The target is an SmpA / OmlA family protein from Planococcaceae.

Target sequence: MKRILQTVLLSFLLVGCSDVYSKSDSSPILDKEFIEANAKIGQTKDEVEEIFGTEYFAGKGEFETNEVWVYDKVNDDFEYEKSIQRVPFDAIREGNVDYQLYINFVEDEAFMYLYIYRGEDGELWQYQVNPDGTTQDKKM

Starting nanobody, numbered sequentially along its chain: QLQLVESGGGLVQAGGSLRLSCTASGSFYGMGWFRQGPGKEREFVAYIIWATGRTYYADSVKGRFTISRDNAKNTLYLQMNSLKSEDTAVYYCAAKDLDDPLKLVWGKGTRVTVSS

The two are predicted to dock like this:
Amino acid sequence: MKRILQTVLLSFLLVGCSDVYSKSDSSPILDKEFIEANAKIGQTKDEVEEIFGTEYFAGKGEFETNEVWVYDKVNDDFEYEKSIQRVPFDAIREGNVDYQLYINFVEDEAFMYLYIYRGEDGELWQYQVNPDGTTQDKKM
Amino acid sequence: QLQLVESGGGLVQAGGSLRLSCTASGSFYGMGWFRQGPGKEREFVAYIIWATGRTYYADSVKGRFTISRDNAKNTLYLQMNSLKSEDTAVYYCAAKDLDDPLKLVWGKGTRVTVSS
């Protein structure tokens, strides 16, 4: 959560400065705690964009109505081949990419989340929200 | 590790019916059917999300094919009715591996031939 719960009013008032602060240069920080709090089965594409932002790449999943969105955080001017089927393990391990978040949609509903990150133990981990709403977090 | 075994393919006359089965051993969260006809690319046929039971069909098979599951047997079915010559293909079972969710695991396929 963003701004603290009690201060939602403050956050909006600060954004209410007359300057065009919403100039497409802001994205939420998608750390593990944010994902755990916000990744929910059944969210629409509009809701996902509102929560996680619009800076993702996308591809066709395994069936006609399955679309996969991938959010990443790439540091400096690092480049890697973007693919919904390939995790840049070394880049995440080395800190060139902070994470990848995969969101699977069926039609307009999120039915699975996969978040790949570097844990505090220095190892790669995946946090997963399954279609039945259960979660698992495991070292890769 | 996830393994899939298809069965039920065969020779059938146009207008007939056939039922395919696919038994899974391992952990998965969705299963589906794909097919590859002679000289064609592999195409989606039908899919089911295992936990919710939601089903999806390619337009070419809607109303003729029915995907279903038997949770107790970890078995996926495809009931194919009103078969046409263009349904001739090798049919593949595929499953989304729950332990490696970016990985799609494939069976070896079962051949369906629809004769006119």

All structures and binding changes here came from a model's predictions rather than from measurement.

The first variant, with binder mutations tyrosine 29 to threonine and leucine 104 to lysine, was predicted to bind about as well as the starting design. Thr29 still lay against the target's Met112 and Pro131, and Lys104 added a salt bridge to target Glu62. The new charge pair came with no net benefit, so the starting design remained the current lead.

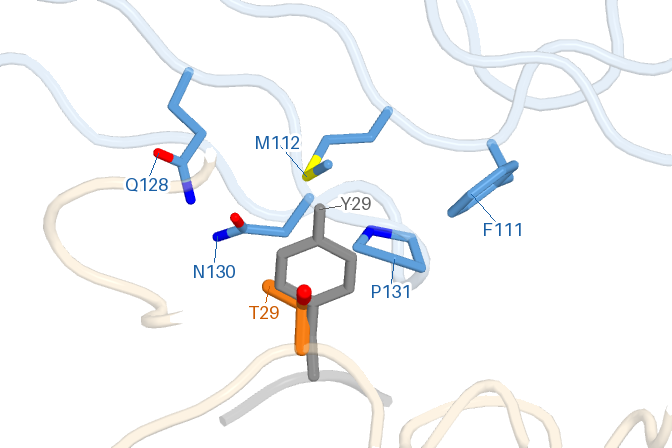
Tyrosine 29 to threonine near target Met112 and Pro131, with the old side chain gray, the new one orange and target residues blue. Here and below, any dashes link polar atoms that lie close in one sampled model; a bond that most other predictions lack is treated as absent in the text.

The predicted outcome of tyrosine 29 to valine with methionine 31 to isoleucine was a large gain in binding. Val29 kept the contacts with target Met112 and Pro131, while position 31 had no stable target contact before or after. Binder Leu98 gained a backbone hydrogen bond to target Gln128, which suggests an indirect effect on loop placement. Both mutations were carried forward.

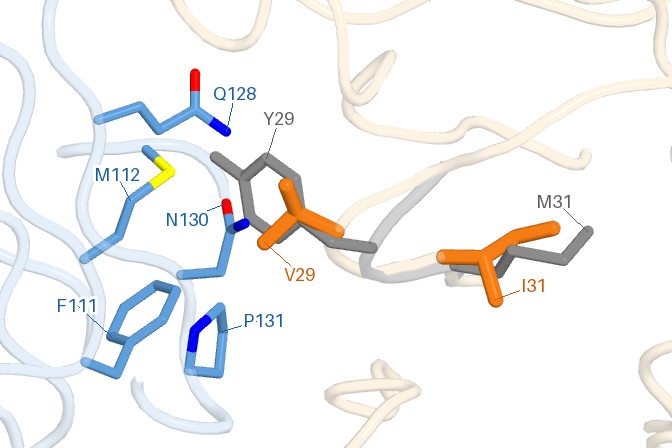
Tyrosine 29 to valine and methionine 31 to isoleucine, with target Met112, Gln128 and Pro131.

In the modelled complex, the variant with threonine 52 to lysine and proline 101 to asparagine bound far less favorably than the current lead. Thr52 had only grazed target Pro131, whereas Pro101 had rested on target Met112, Leu114 and Gln128. Losing proline's rigid, nonpolar ring may have mattered, but the variant could not be placed reliably.

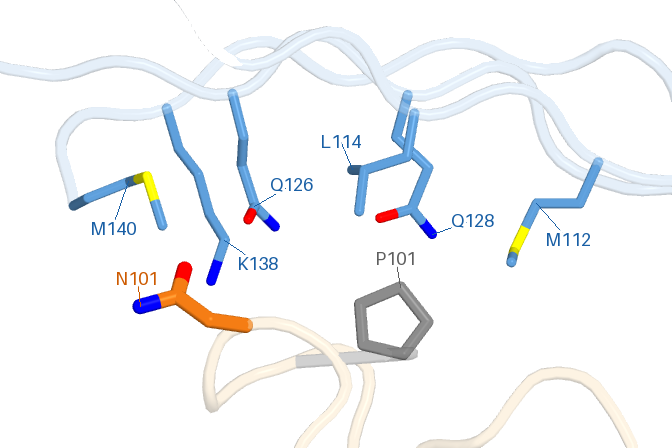
Proline 101 to asparagine, laid onto the earlier pose beside target Met112, Leu114 and Gln128.

The variant with tyrosine 56 to threonine and aspartate 99 to proline was predicted to bind far worse. Tyr56 had covered target Phe63 and Val106. Asp99 had made backbone hydrogen bonds to target Gln126 and Lys138, plus a salt bridge to that lysine. Proline lacks both the charge and a backbone NH, though without a dependable structure the cause stayed uncertain.

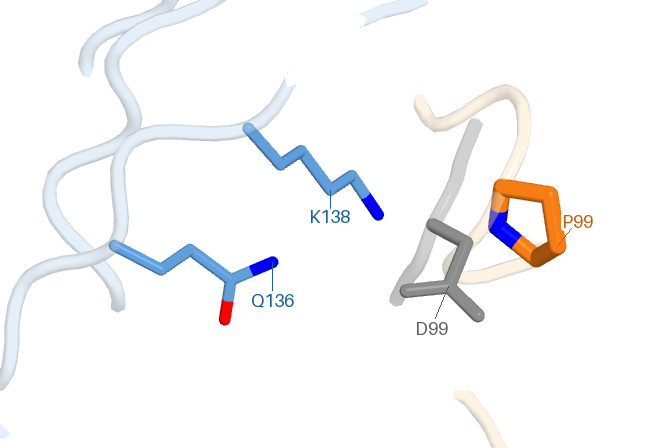
Aspartate 99 to proline, near target Gln136 and Lys138.

Valine 29 to serine with proline 101 to isoleucine produced a large computed loss of binding. The old side chains had together touched the target's Met112, Leu114, Gln128 and Pro131, and no trustworthy arrangement emerged for the new ones. Isoleucine is nonpolar too, so proline's shape may matter, although serine could also have been responsible.

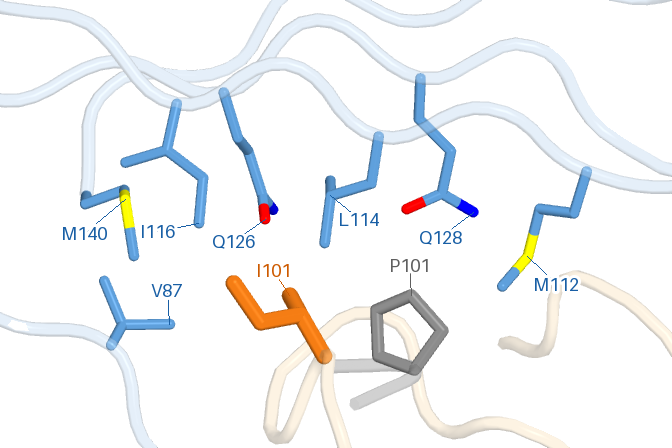
Proline 101 to isoleucine, beside target Met112, Leu114 and Gln128.

In the model, the variant with tyrosine 47 to valine and aspartate 99 to tryptophan bound less favorably than the current lead. Val47 still reached target Phe63. Trp99 kept the backbone bond to target Gln126 but merely leaned on Lys138, giving up the salt bridge and hydrogen bond there. New packing elsewhere apparently did not compensate.

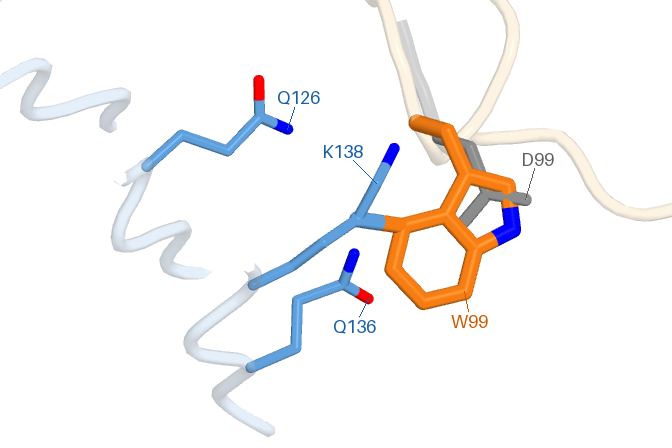
Aspartate 99 to tryptophan, with target Gln126, Gln136 and Lys138.

The variant with proline 101 to valine and leucine 102 to aspartate was expected to bind far worse. Binder Leu102 had nestled against the target's Tyr102 and Leu114, and binder Pro101 had shared that leucine. The new contacts could not be determined, but burying a carboxylate on this largely nonpolar patch would probably be costly.

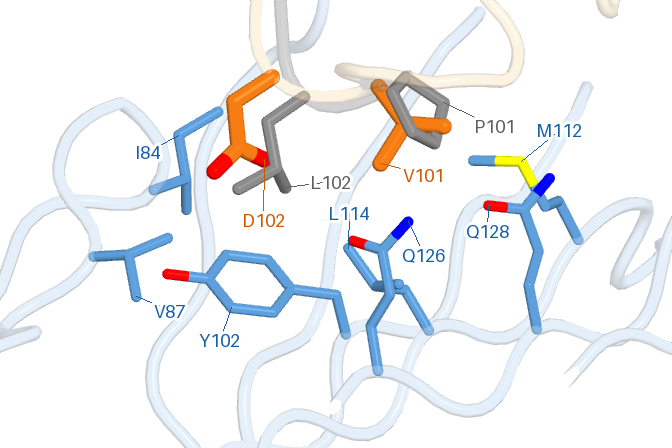
Proline 101 to valine and leucine 102 to aspartate, near target Tyr102, Met112 and Leu114.

The computed outcome of tyrosine 47 to glutamate with leucine 104 to histidine was a large loss of binding. Glu47 stayed on target Phe63 and hydrogen-bonded to Thr65, while His104 touched target Phe63 as well as Glu62. However, binder Lys96 lost its salt bridge to Glu62, and binder Tyr56 left Phe63. An extra negative charge may also suit this acidic target loop poorly.

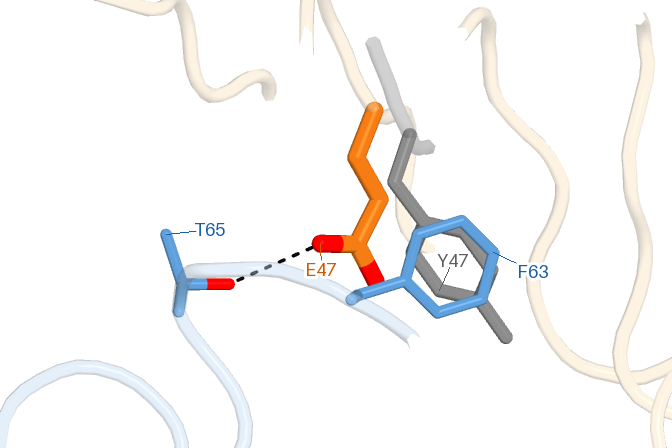
Tyrosine 47 to glutamate, beside target Phe63 and Thr65.

When modelled, the variant with lysine 96 to glutamate and proline 101 to histidine bound less favorably than the current lead. The charge reversal exchanged the salt bridge with target Glu62 for a hydrogen bond to Asn66, and His101 met target Val87 in place of proline's partners. The whole nanobody shifted, losing backbone bonds to target Gln128 and Lys138.

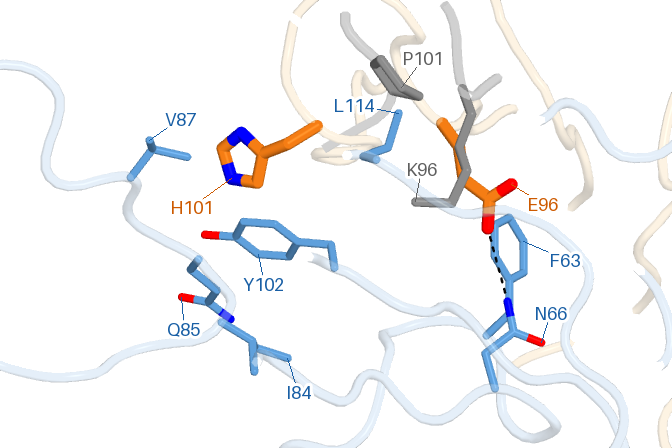
Proline 101 to histidine and lysine 96 to glutamate, with target Phe63, Asn66 and Val87.

The variant with glycine 30 to leucine and leucine 102 to phenylalanine was predicted to bind better. Where glycine had made no lasting contact, Leu30 reached target Phe63 and Phe111. Binder Phe102 kept the target's Tyr102 and Leu114 and added Gln85, Val87 and Ile116. Either larger side chain could have helped by covering more nonpolar surface, and this variant became the current lead.

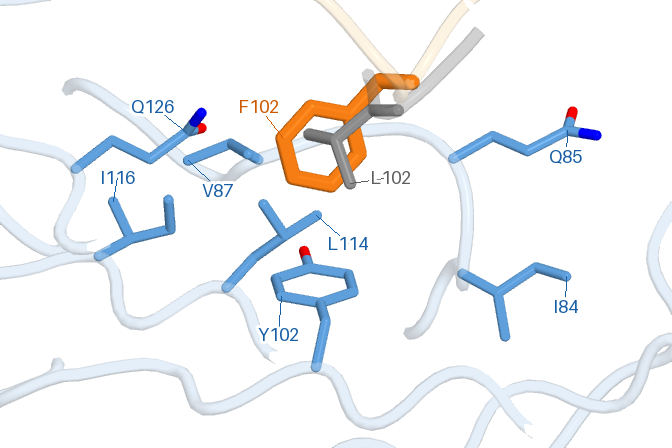
Leucine 102 to phenylalanine, among target Gln85, Val87, Tyr102, Leu114 and Ile116.

Glycine 32 to glutamate with leucine 98 to valine brought a large predicted loss of binding. Val98 preserved the backbone bond to target Gln128. Glu32 pressed on target Phe63, which glycine had only brushed, and binder Phe34 lost contact with that ring. Crowding a charge against the phenylalanine is a plausible cause, though it was not tested alone.

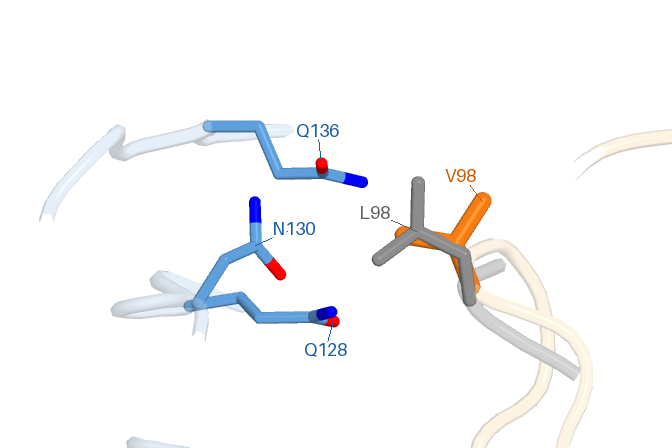
Leucine 98 to valine, near target Gln128, Asn130 and Gln136.

In the computed complex, the variant with tyrosine 56 to glutamate and lysine 96 to tryptophan bound less favorably than the current lead. Trp96 settled against target Asn104, Phe111 and Met112, replacing the lysine's marginal contacts. Glu56 kept target Val106 but put a negative charge beside Glu107, where tyrosine had packed, so repulsion may have outweighed any gain.

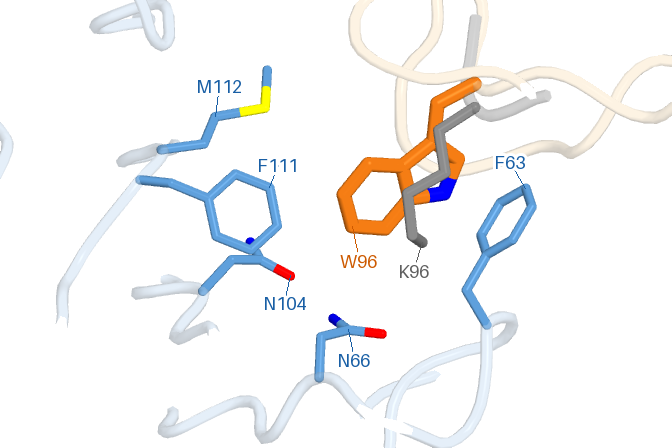
Lysine 96 to tryptophan, with target Asn104, Phe111 and Met112.

The variant with phenylalanine 102 to leucine and leucine 104 to lysine was expected to bind worse. The smaller Leu102 no longer reached target Gln85 or Ile116, while Lys104 kept the contacts with target Glu62 and Phe63 without forming a salt bridge. This pointed to the value of the aromatic ring, without isolating it.

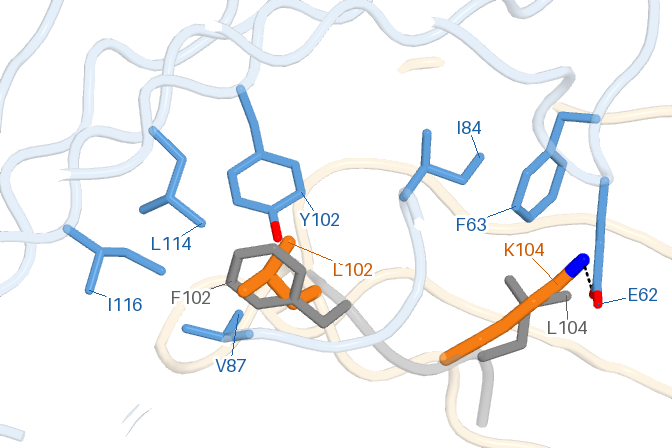
Phenylalanine 102 to leucine and leucine 104 to lysine, near target Glu62, Phe63, Tyr102 and Ile116.

The predicted outcome of leucine 98 to phenylalanine with leucine 104 to phenylalanine was no real change in binding. Phe98 retained the backbone bond to target Gln128 and added contact with Asn130 and Gln136, and Phe104 kept leucine's partners. Binder Arg54 lost a salt bridge to target Glu107, perhaps offsetting the added packing. Neither mutation was kept.

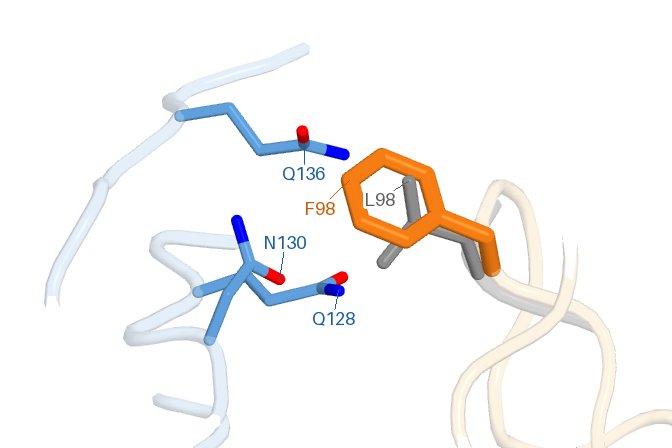
Leucine 98 to phenylalanine, beside target Gln128, Asn130 and Gln136.

In the model, the variant with phenylalanine 28 to methionine and valine 29 to tyrosine bound far more favorably than the current lead, and replaced it. Position 28 made no stable target contact in either form. Tyr29 added target Phe111 to valine's Met112 and Pro131, and binder Tyr56 gained target Glu64 and Thr65. Because an earlier gain had accompanied removing this same tyrosine, its value probably depended on its neighbors, or Met28 acted indirectly.

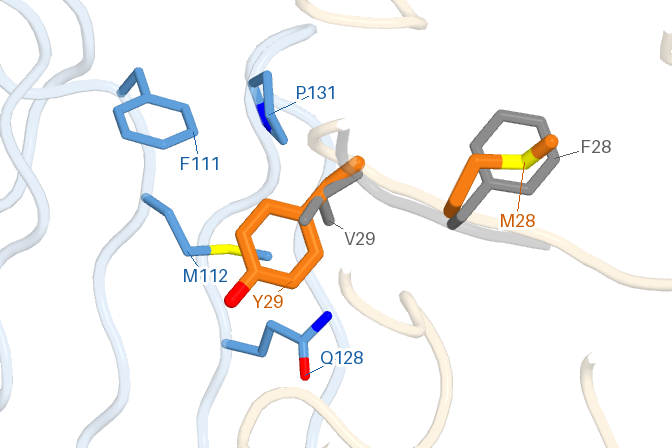
Valine 29 to tyrosine and phenylalanine 28 to methionine, with target Phe111, Met112 and Pro131.

The variant with tyrosine 47 to isoleucine and arginine 54 to histidine was predicted to bind far worse. Ile47 held target Phe63 but lost Val106 and the hydrogen bond to Thr65. Arg54 had formed salt bridges with target Glu107 and Glu109, whereas the shorter, mostly neutral histidine scarcely reached Glu109. Either loss could explain the result.

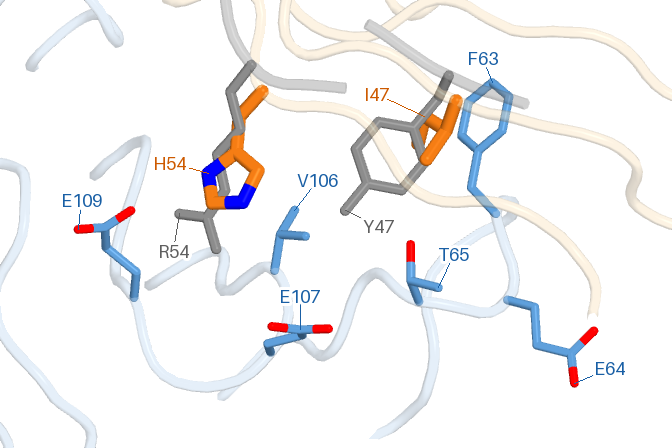
Tyrosine 47 to isoleucine and arginine 54 to histidine, near target Phe63, Thr65, Glu107 and Glu109.

Tyrosine 47 to tryptophan with tyrosine 56 to leucine gave a computed loss of binding. Trp47 kept target Val106 and met Asn66, but gave up Phe63 and the Thr65 hydrogen bond. Leu56 touched only target Thr65, where tyrosine had also spanned Glu64 and Glu107. Nonpolar bulk apparently could not replace this pair of tyrosines.

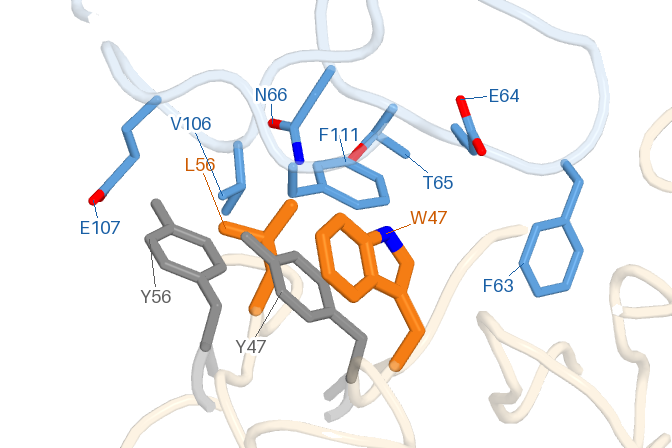
Tyrosine 47 to tryptophan and tyrosine 56 to leucine, with target Phe63, Thr65, Val106 and Glu107.

Modelled again, now on the current lead, phenylalanine 102 to leucine with leucine 104 to lysine made binding far less favorable. Leu102 lost target Gln85, and Lys104 kept target Glu62 but lost Phe63. Binder Tyr56 also slipped off target Glu64 and Thr65, suggesting that the disturbance spread beyond the mutated sites.

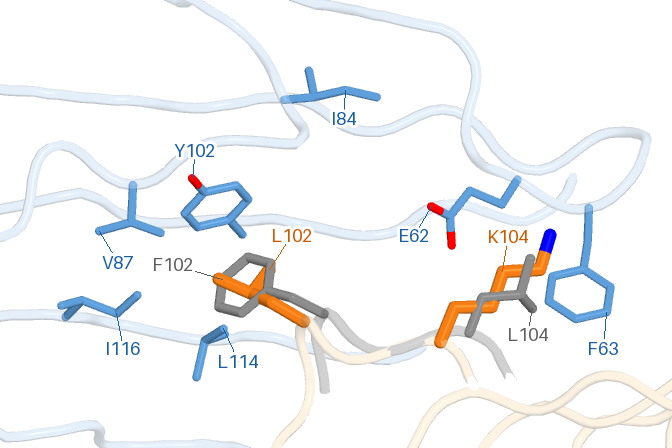
Phenylalanine 102 to leucine and leucine 104 to lysine, beside target Glu62, Phe63, Val87 and Tyr102.

The best design overall carried phenylalanine 28 to methionine, glycine 30 to leucine, methionine 31 to isoleucine and leucine 102 to phenylalanine, with tyrosine restored at 29. It had a confidently modelled interface and was predicted to bind far better than the start.

Final sequence: QLQLVESGGGLVQAGGSLRLSCTASGSMYLIGWFRQGPGKEREFVAYIIWATGRTYYADSVKGRFTISRDNAKNTLYLQMNSLKSEDTAVYYCAAKDLDDPFKLVWGKGTRVTVSS

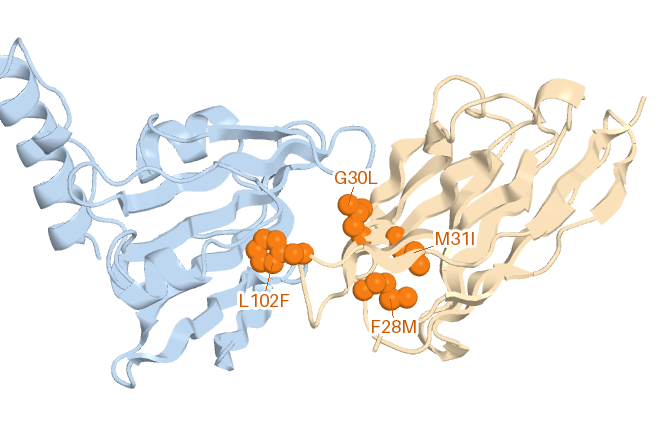
The final complex, with the target pale blue, the binder pale orange and side chains that differ from the start as orange spheres.

The predictions favored a binder that covers the target's nonpolar patches: Tyr29 and Leu30 over target Phe63, Phe111, Met112 and Pro131, and a rigid Pro101 with an aromatic Phe102 around target Val87, Tyr102 and Leu114. Binder Met28 and Ile31 accompanied large gains without stable contacts of their own. Around the target's acidic residues, the preferred binder side chains were tyrosines at 47 and 56, Arg54 facing Glu107 and Glu109, and Lys96 facing Glu62. Binder Leu98 and Asp99 supplied backbone hydrogen bonds to target Gln128 and Lys138, and leucine sufficed at 104.

The predictions disfavored new negative charges at binder positions 32, 47, 56, 96 and 102, shrinking Phe102, and every replacement tried for Pro101, Asp99, Tyr47 or Tyr56. Since the mutations always came in pairs, each preference for a single position remains an inference.